# Minibinder variants against acyl carrier protein

Target, acyl carrier protein: MSNTDILHAVADIVHEVAGVDPAEVTAEKSFTDDLGVDSLSMVEITVAVEDRFEVRIPDDQVAELRTVGGVVNYIDGHR

Starting binder: SRPREIAARTEELLLEFLKGGLGRFKGVSPEAVDRIVAAMEAAGDDPDGIRDAIATLEQNAREDPANAYAYDLFIAHLRRKLGVLEQ

Computed backbone of the complex, before any changes:
């Protein structure tokens, strides 16, 4: 799965959890600052990502994955 | 079930963030942390316990408005968990 394919899957998750238009979900976007994702939705997105991609994001790294690209890169590096 | 497993992982992360003062939980008072932890422990996975915990957290938010956003986040989580358990 390419980084573009990962990005599309992440965008779908963000849309499903937080209602954000998938077209707005691009690598440079911050979940909270740019996309308006609140703390509960961020946790739910994280859990959905772990489930979809069969990865575990350590709790201390979850707080540091602030951008969509950060999450995509984490998935790419840990699959 | 899968929805219950997702709810449990979500709860685990929310509690870790709360106890660690991470993200938006930075600045939540120790007393508010203790109240939320106690309410979550009392709620368990029982729908009636969850309803009681929601009511407790709602009262906490009214009495402790400086920390209302933390109480409200856990209320929202518990409402979603309740929906999962009652399906």
């Amino acid at each position: 799965m390419s980084n573009t394919d990962i990005l599309h899957a992440v965008a779908d998750i963000v849309h499903e959890v937080a209602g954000v238009d998938p077209a707005e979900v691009t690598a440079e976007k911050s979940f909270t600052d740019d996309l308006g994702v609140d703390s509960l939705s961020m946790v739910e997105i994280t859990v959905a990502v772990e489930d979809r991609f069969e990865v575990r994001i350590p709790d201390d790294q979850v707080a540091e994955l602030r951008t969509v690209g950060g999450v995509v890169n984490y998935i790419d590096g840990h699959r | 079930s899968r929805p219950r497993e997702i709810a449990a992982r979500t709860e685990e992360l929310l509690l870790e963030f709360l106890k660690g003062g991470l993200g938006r939980f930075k600045g939540v008072s120790p007393e508010a942390v203790d109240r939320i932890v106690a309410a979550m422990e009392a709620a368990g996975d029982d729908p009636d316990g969850i309803r009681d915990a929601i009511a407790t957290l709602e009262q906490n938010a009214r009495e402790d408005p400086a920390n209302a956003y933390a109480y409200d986040l856990f209320i929202a989580h518990l409402r979603r968990k309740l929906g999962v358990l009652e399906q």

All structures and outcomes here are computed predictions, and no binding was measured.

1. Q: In binder helix 1, I6 rests on target V47 and E16 lies near target D59. What do I6->L and E16->S do? A: They are predicted to boost binding greatly, and this variant becomes the working design. L6 touches target V47 and D51, while S16 hydrogen-bonds to target D59. Relieving repulsion between the two acids probably helps, though either mutation could contribute.

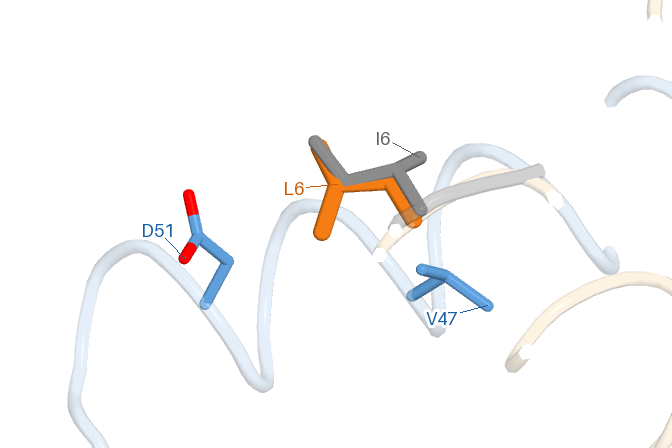
I6->L beside target V47 and D51, with the old side chain gray, the new one orange and target residues blue. Dashes in these pictures mark polar contacts in a single prediction; a bond that most other predictions lack is treated as absent in the text.

2. Q: Binder S16 hydrogen-bonds to target D59, and A76 in helix 4 grazes target L40. How do S16->K and A76->L fare? A: The variant ranks far lower than the working design. K16 forms a salt bridge with target D59 and L76 meets target L40, but binder F17 and R80 each lose some packing, which may outweigh those gains.

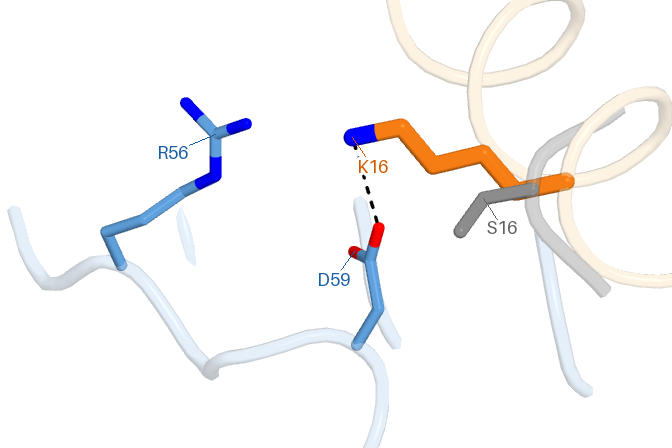
S16->K with target R56 and D59.

3. Q: Binder L6 touches target V47 and D51, while F17 covers target V43, D59, V62 and A63. What follows from L6->F and F17->W? A: The predicted effect is negative. F6 meets target E44, V47 and A48, W17 keeps only target V43 and V62, and binder R9 loses its salt bridge to target D59. The added bulk may shift helix 1.

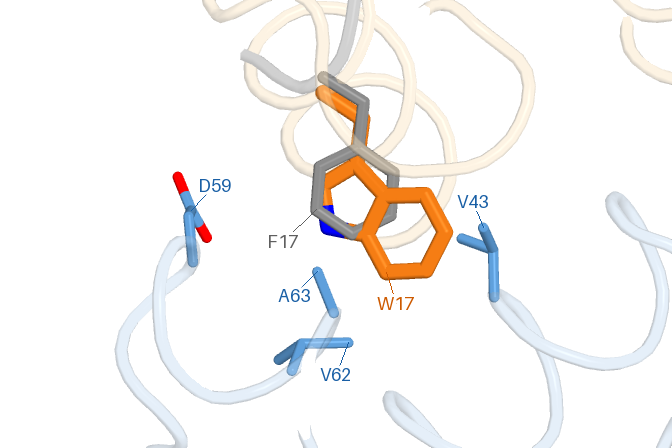
F17->W with target V43, D59, V62 and A63.

4. Q: With binder F17 still on that same patch, what does F17->L do alone? A: The variant is predicted to bind much more tightly and becomes the working design. L17 touches only target D59, but binder L22, R24 and L73 now reach target D59, S39 and L40, respectively. The smaller side chain may let the rest of the binder settle closer.

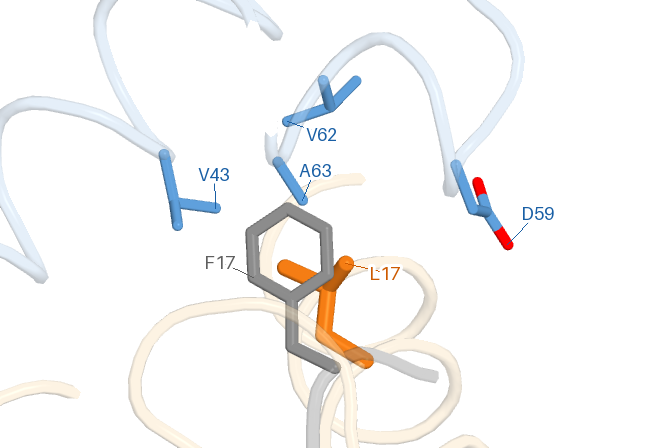
F17->L with target V43, D59, V62 and A63.

5. Q: Binder L13, in helix 1, nestles among target V43, T46, D59 and V62. What happens with L13->R? A: Predicted binding is essentially unchanged, and the working design keeps leucine. R13 touches target V43, forms salt bridges with target E50 and D59, and hydrogen-bonds to the backbone of target I57. These gains may offset lost packing and repulsion from target R56.

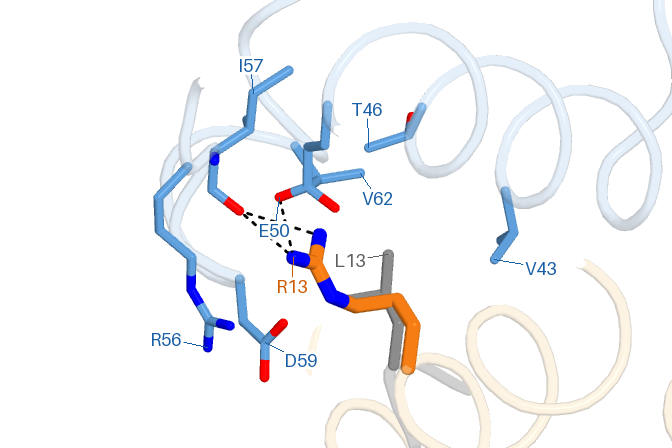
L13->R with target V43, E50, R56, I57 and D59.

6. Q: Binder A76 grazes target L40, while R80 touches target L40, hydrogen-bonds to target S41 and forms a salt bridge with target E44. What about A76->Y with R80->H? A: The pair is predicted to diminish binding. Y76 leans on target L40, but H80 finds no stable partner. Shorter and mostly uncharged, histidine probably cannot replace arginine beside an acid.

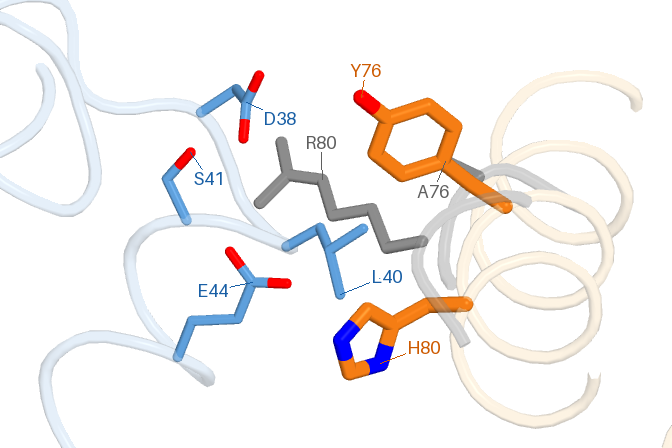
R80->H and A76->Y with target D38, L40, S41 and E44.

7. Q: Binder L13 contacts target V43, T46, D59 and V62. How does L13->S compare? A: The predicted effect is strongly negative. S13 only brushes target V43 and D59, and binder L6 and R9 lose some packing too. Serine seems too small to fill this largely nonpolar site or to make the compensating contacts that arginine does.

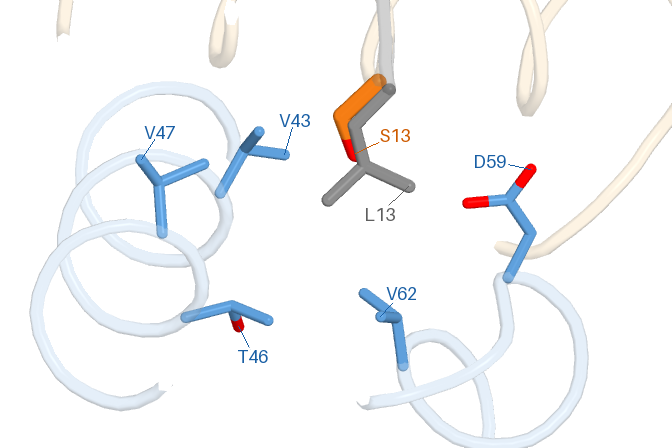
L13->S with target V43, T46, D59 and V62.

8. Q: Binder L6 rests on target V47 and D51, and loop residue G23 skims target A63. Where do L6->K and G23->L place the variant? A: It ranks lower, although K6 keeps both contacts and adds a salt bridge to target D51, and L23 lies against target A63. Binder L22 leaves target D59, but the contacts offer no clear explanation.

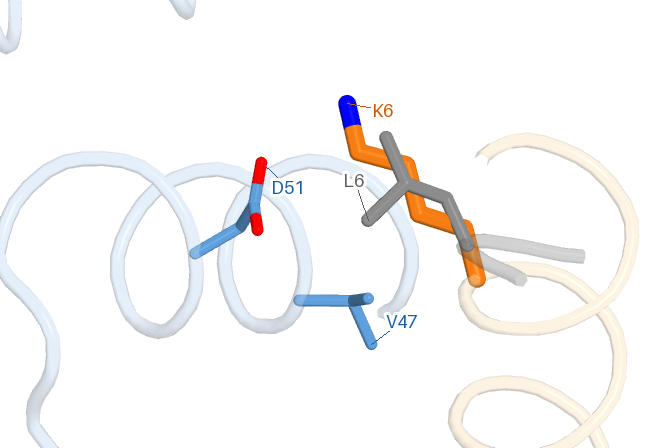
L6->K with target V47 and D51.

9. Q: Binder L14, in helix 1, sits against target V43. What is the effect of L14->Q? A: This mutation is predicted to diminish binding sharply. Q14 hardly reaches target L40 and V43, and binder L22 parts from target D59. A polar amide is probably a poor cover for these hydrophobic side chains.

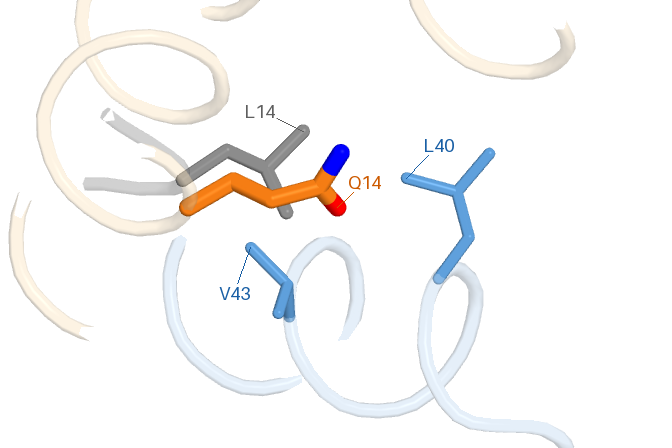
L14->Q with target L40 and V43.

10. Q: Binder G23 skims target A63, and L73 in helix 4 contacts target L40. What do G23->N and L73->K bring? A: The variant is predicted to bind much more weakly. N23 meets target A63, K73 trades target L40 for a salt bridge with target D38, and binder R24 loses its hydrogen bond to target S39. The charge pair may not repay the lost hydrophobic contact.

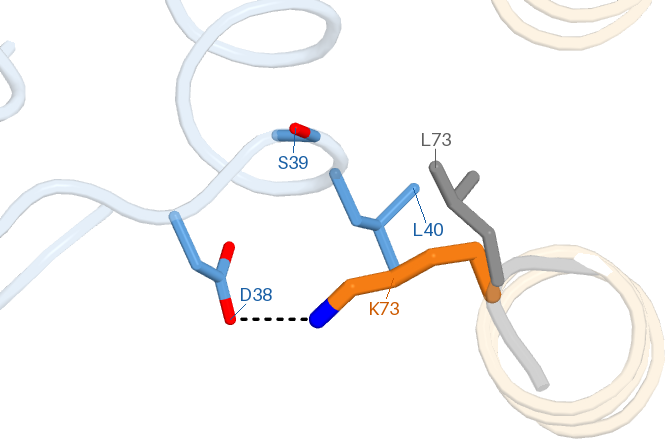
L73->K with target D38, S39 and L40.

11. Q: Binder A76 grazes target L40, and R80 engages target L40, S41 and E44. How do A76->M and R80->M perform? A: Their predicted effect is negative. M76 settles on target L40, while M80 scarcely meets target E44. Methionine is long but neutral, so the missing salt bridge is a plausible cause.

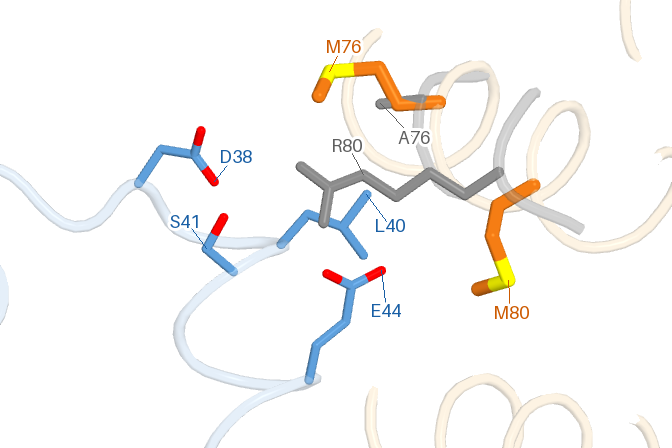
R80->M and A76->M with target D38, L40, S41 and E44.

12. Q: Binder loop residue R24 hydrogen-bonds to target S39, and L73 contacts target L40. What comes of R24->P and L73->I? A: They are predicted to boost binding, and both enter the working design. P24 and I73 each lie against target S39. Proline may stiffen the loop enough to repay the lost hydrogen bond, but the two effects cannot be separated.

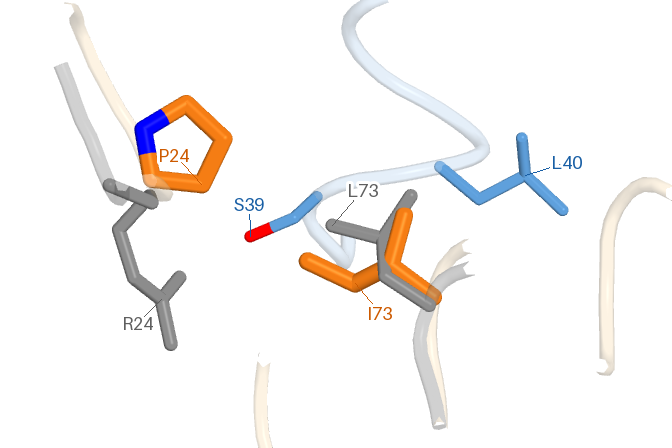
L73->I and R24->P with target S39 and L40.

13. Q: Binder L13 remains among target V43, T46, D59 and V62. What does L13->N do? A: The variant ranks lower than the new working design. N13 gives up those contacts and touches target V47 instead. Like serine, asparagine is probably too short and polar to stand in for leucine.

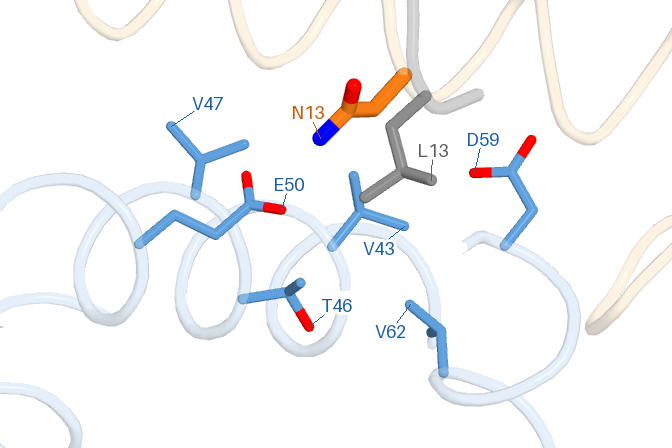
L13->N with target V43, T46, V47, D59 and V62.

14. Q: Binder T10, in helix 1, lightly brushes target L40, V43, E44 and V47, while R80 pairs with target E44. What about T10->W with R80->D? A: The predicted effect is strongly negative. W10 presses on target L40, V43 and E44, but D80 has no lasting contact, and binder I73 and H77 lose their packing. Tryptophan's bulk or the reversed charge may push helix 4 away.

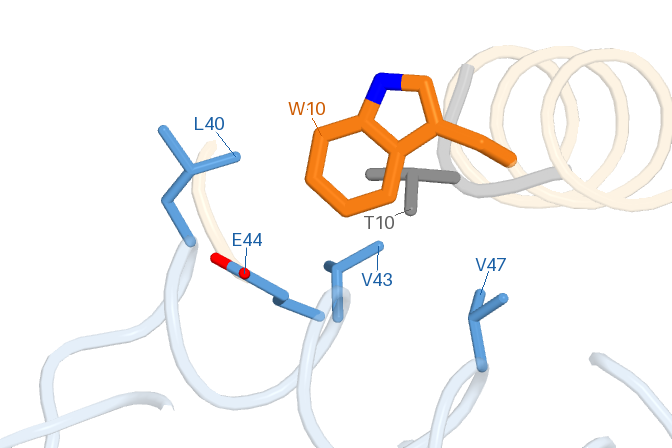
T10->W with target L40, V43, E44 and V47.

15. Q: Binder T10 brushes that same surface, and L13 contacts target V43, T46, D59 and V62. How do T10->K and L13->V fare? A: The variant is predicted to bind more weakly. K10 lies along target V43, E44 and V47, V13 retains only target V43 and V62, and binder I73 and H77 again lose packing. Lysine may crowd the interface, or valine may underfill its site.

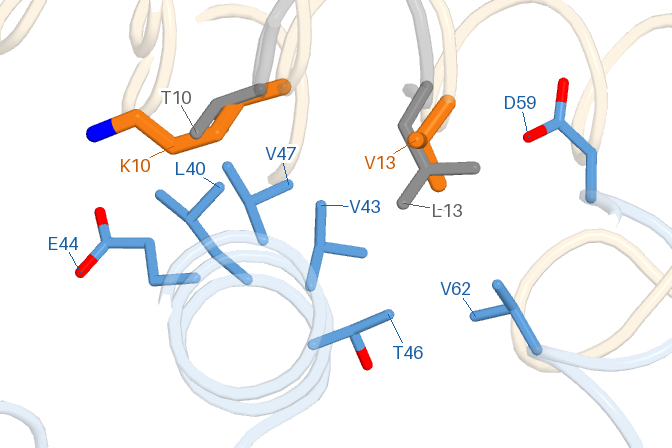
L13->V and T10->K with target V43, E44, T46, V47, D59 and V62.

16. Q: Binder R9 touches target V47 and R56 and forms a salt bridge with target E50, while I73 meets target S39. What follows from R9->L and I73->V? A: The variant ranks far lower. It cannot be placed reliably on the target, so its contacts are unknown. Removing the positive charge opposite target E50 is one possible cause.

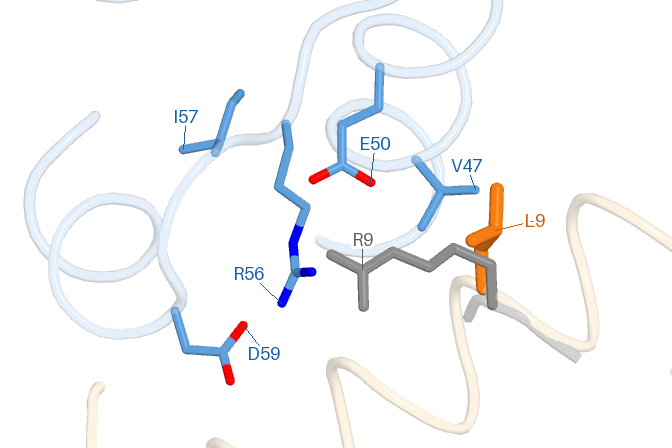
R9->L, overlaid on the working design's pose, with target V47, E50 and R56.

17. Q: Binder T10 skims target L40, V43, E44 and V47, and P24 rests on target S39. What happens with T10->F and P24->T? A: They are predicted to diminish binding greatly. F10 fits against the residues that threonine skims, and T24 hydrogen-bonds to target S39. Binder L14 moves from target V43 to L40, and binder R80 loses packing against target E44, so the ring may displace its neighbors. The loop may also loosen.

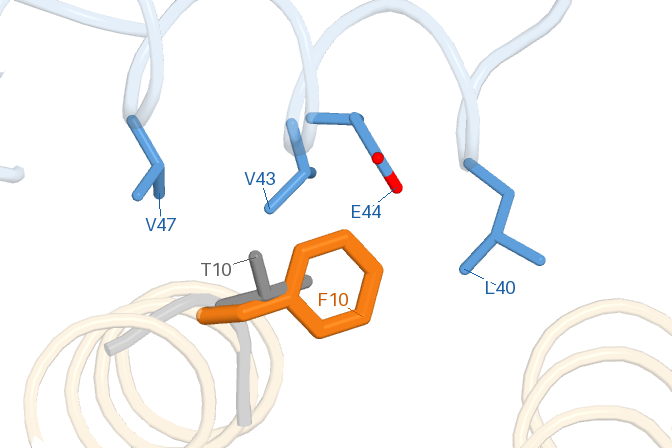
T10->F with target L40, V43, E44 and V47.

18. Q: Binder L14 contacts target V43, and loop residue L22 touches target D60. What do L14->S and L22->K do? A: The variant is predicted to bind far more weakly. S14 only grazes target V43, and K22 skims target D60 and A63 without forming a salt bridge. As with glutamine at binder position 14, lost hydrophobic contact probably contributes.

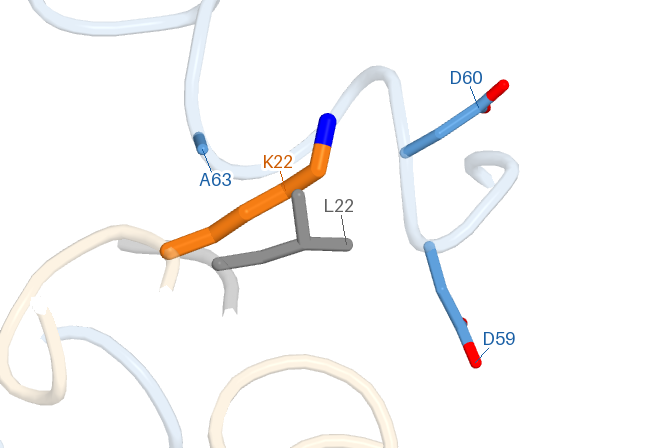
L22->K with target D59, D60 and A63.

19. Q: Binder R9 pairs with target E50, and L13 sits among target V43, T46, D59 and V62. How do R9->H and L13->F compare? A: The predicted effect is strongly negative. H9 replaces the salt bridge with hydrogen bonds to target E50 and D51. F13 keeps leucine's contacts and adds target V47, which binder L6 loses. Lost charge, crowding or both may be responsible.

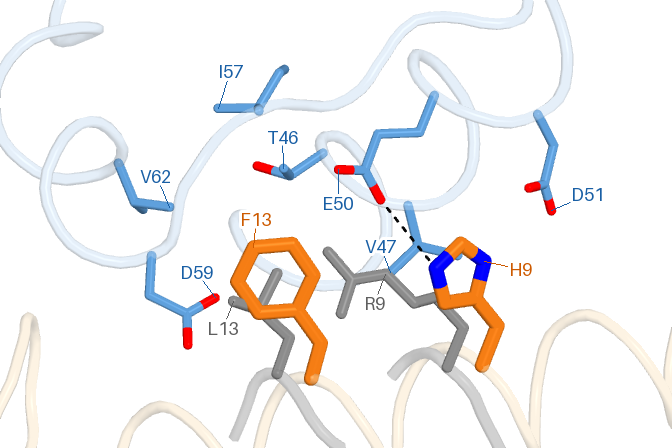
L13->F and R9->H with target T46, V47, E50, D51, D59 and V62.

The best design overall is variant 12, which carries I6->L, E16->S, F17->L, R24->P and L73->I. It ranks far higher than the start, and its interface is predicted with confidence.

Final binder: SRPRELAARTEELLLSLLKGGLGPFKGVSPEAVDRIVAAMEAAGDDPDGIRDAIATLEQNAREDPANAYAYDIFIAHLRRKLGVLEQ

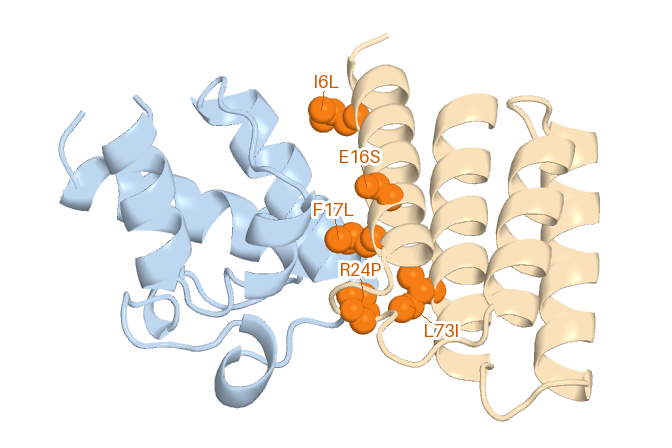
The final complex, with the target pale blue, the binder pale orange and side chains that differ from the start as orange spheres.

Against this target, the predictions favor medium-sized hydrophobic side chains along binder helix 1. Single mutations give the clearest support: L13 and L14 cover target V43, and leucine ranks far above phenylalanine at binder position 17. Arginine is tolerated at position 13, apparently because it reaches nearby acids.

Paired mutations give less certain support for binder L6 against target V47, a small neutral S16 beside target D59, and binder P24 and I73 against target S39. The predictions also favor keeping the long, positive binder residues R9 and R80 opposite target E50 and E44.

They disfavor small polar residues at binder position 13 and polar ones at 14. Variants with larger side chains at binder positions 10, 23 or 76 also rank lower, though each carries a second mutation. An added salt bridge is no assurance of tighter predicted binding, especially when existing packing is lost.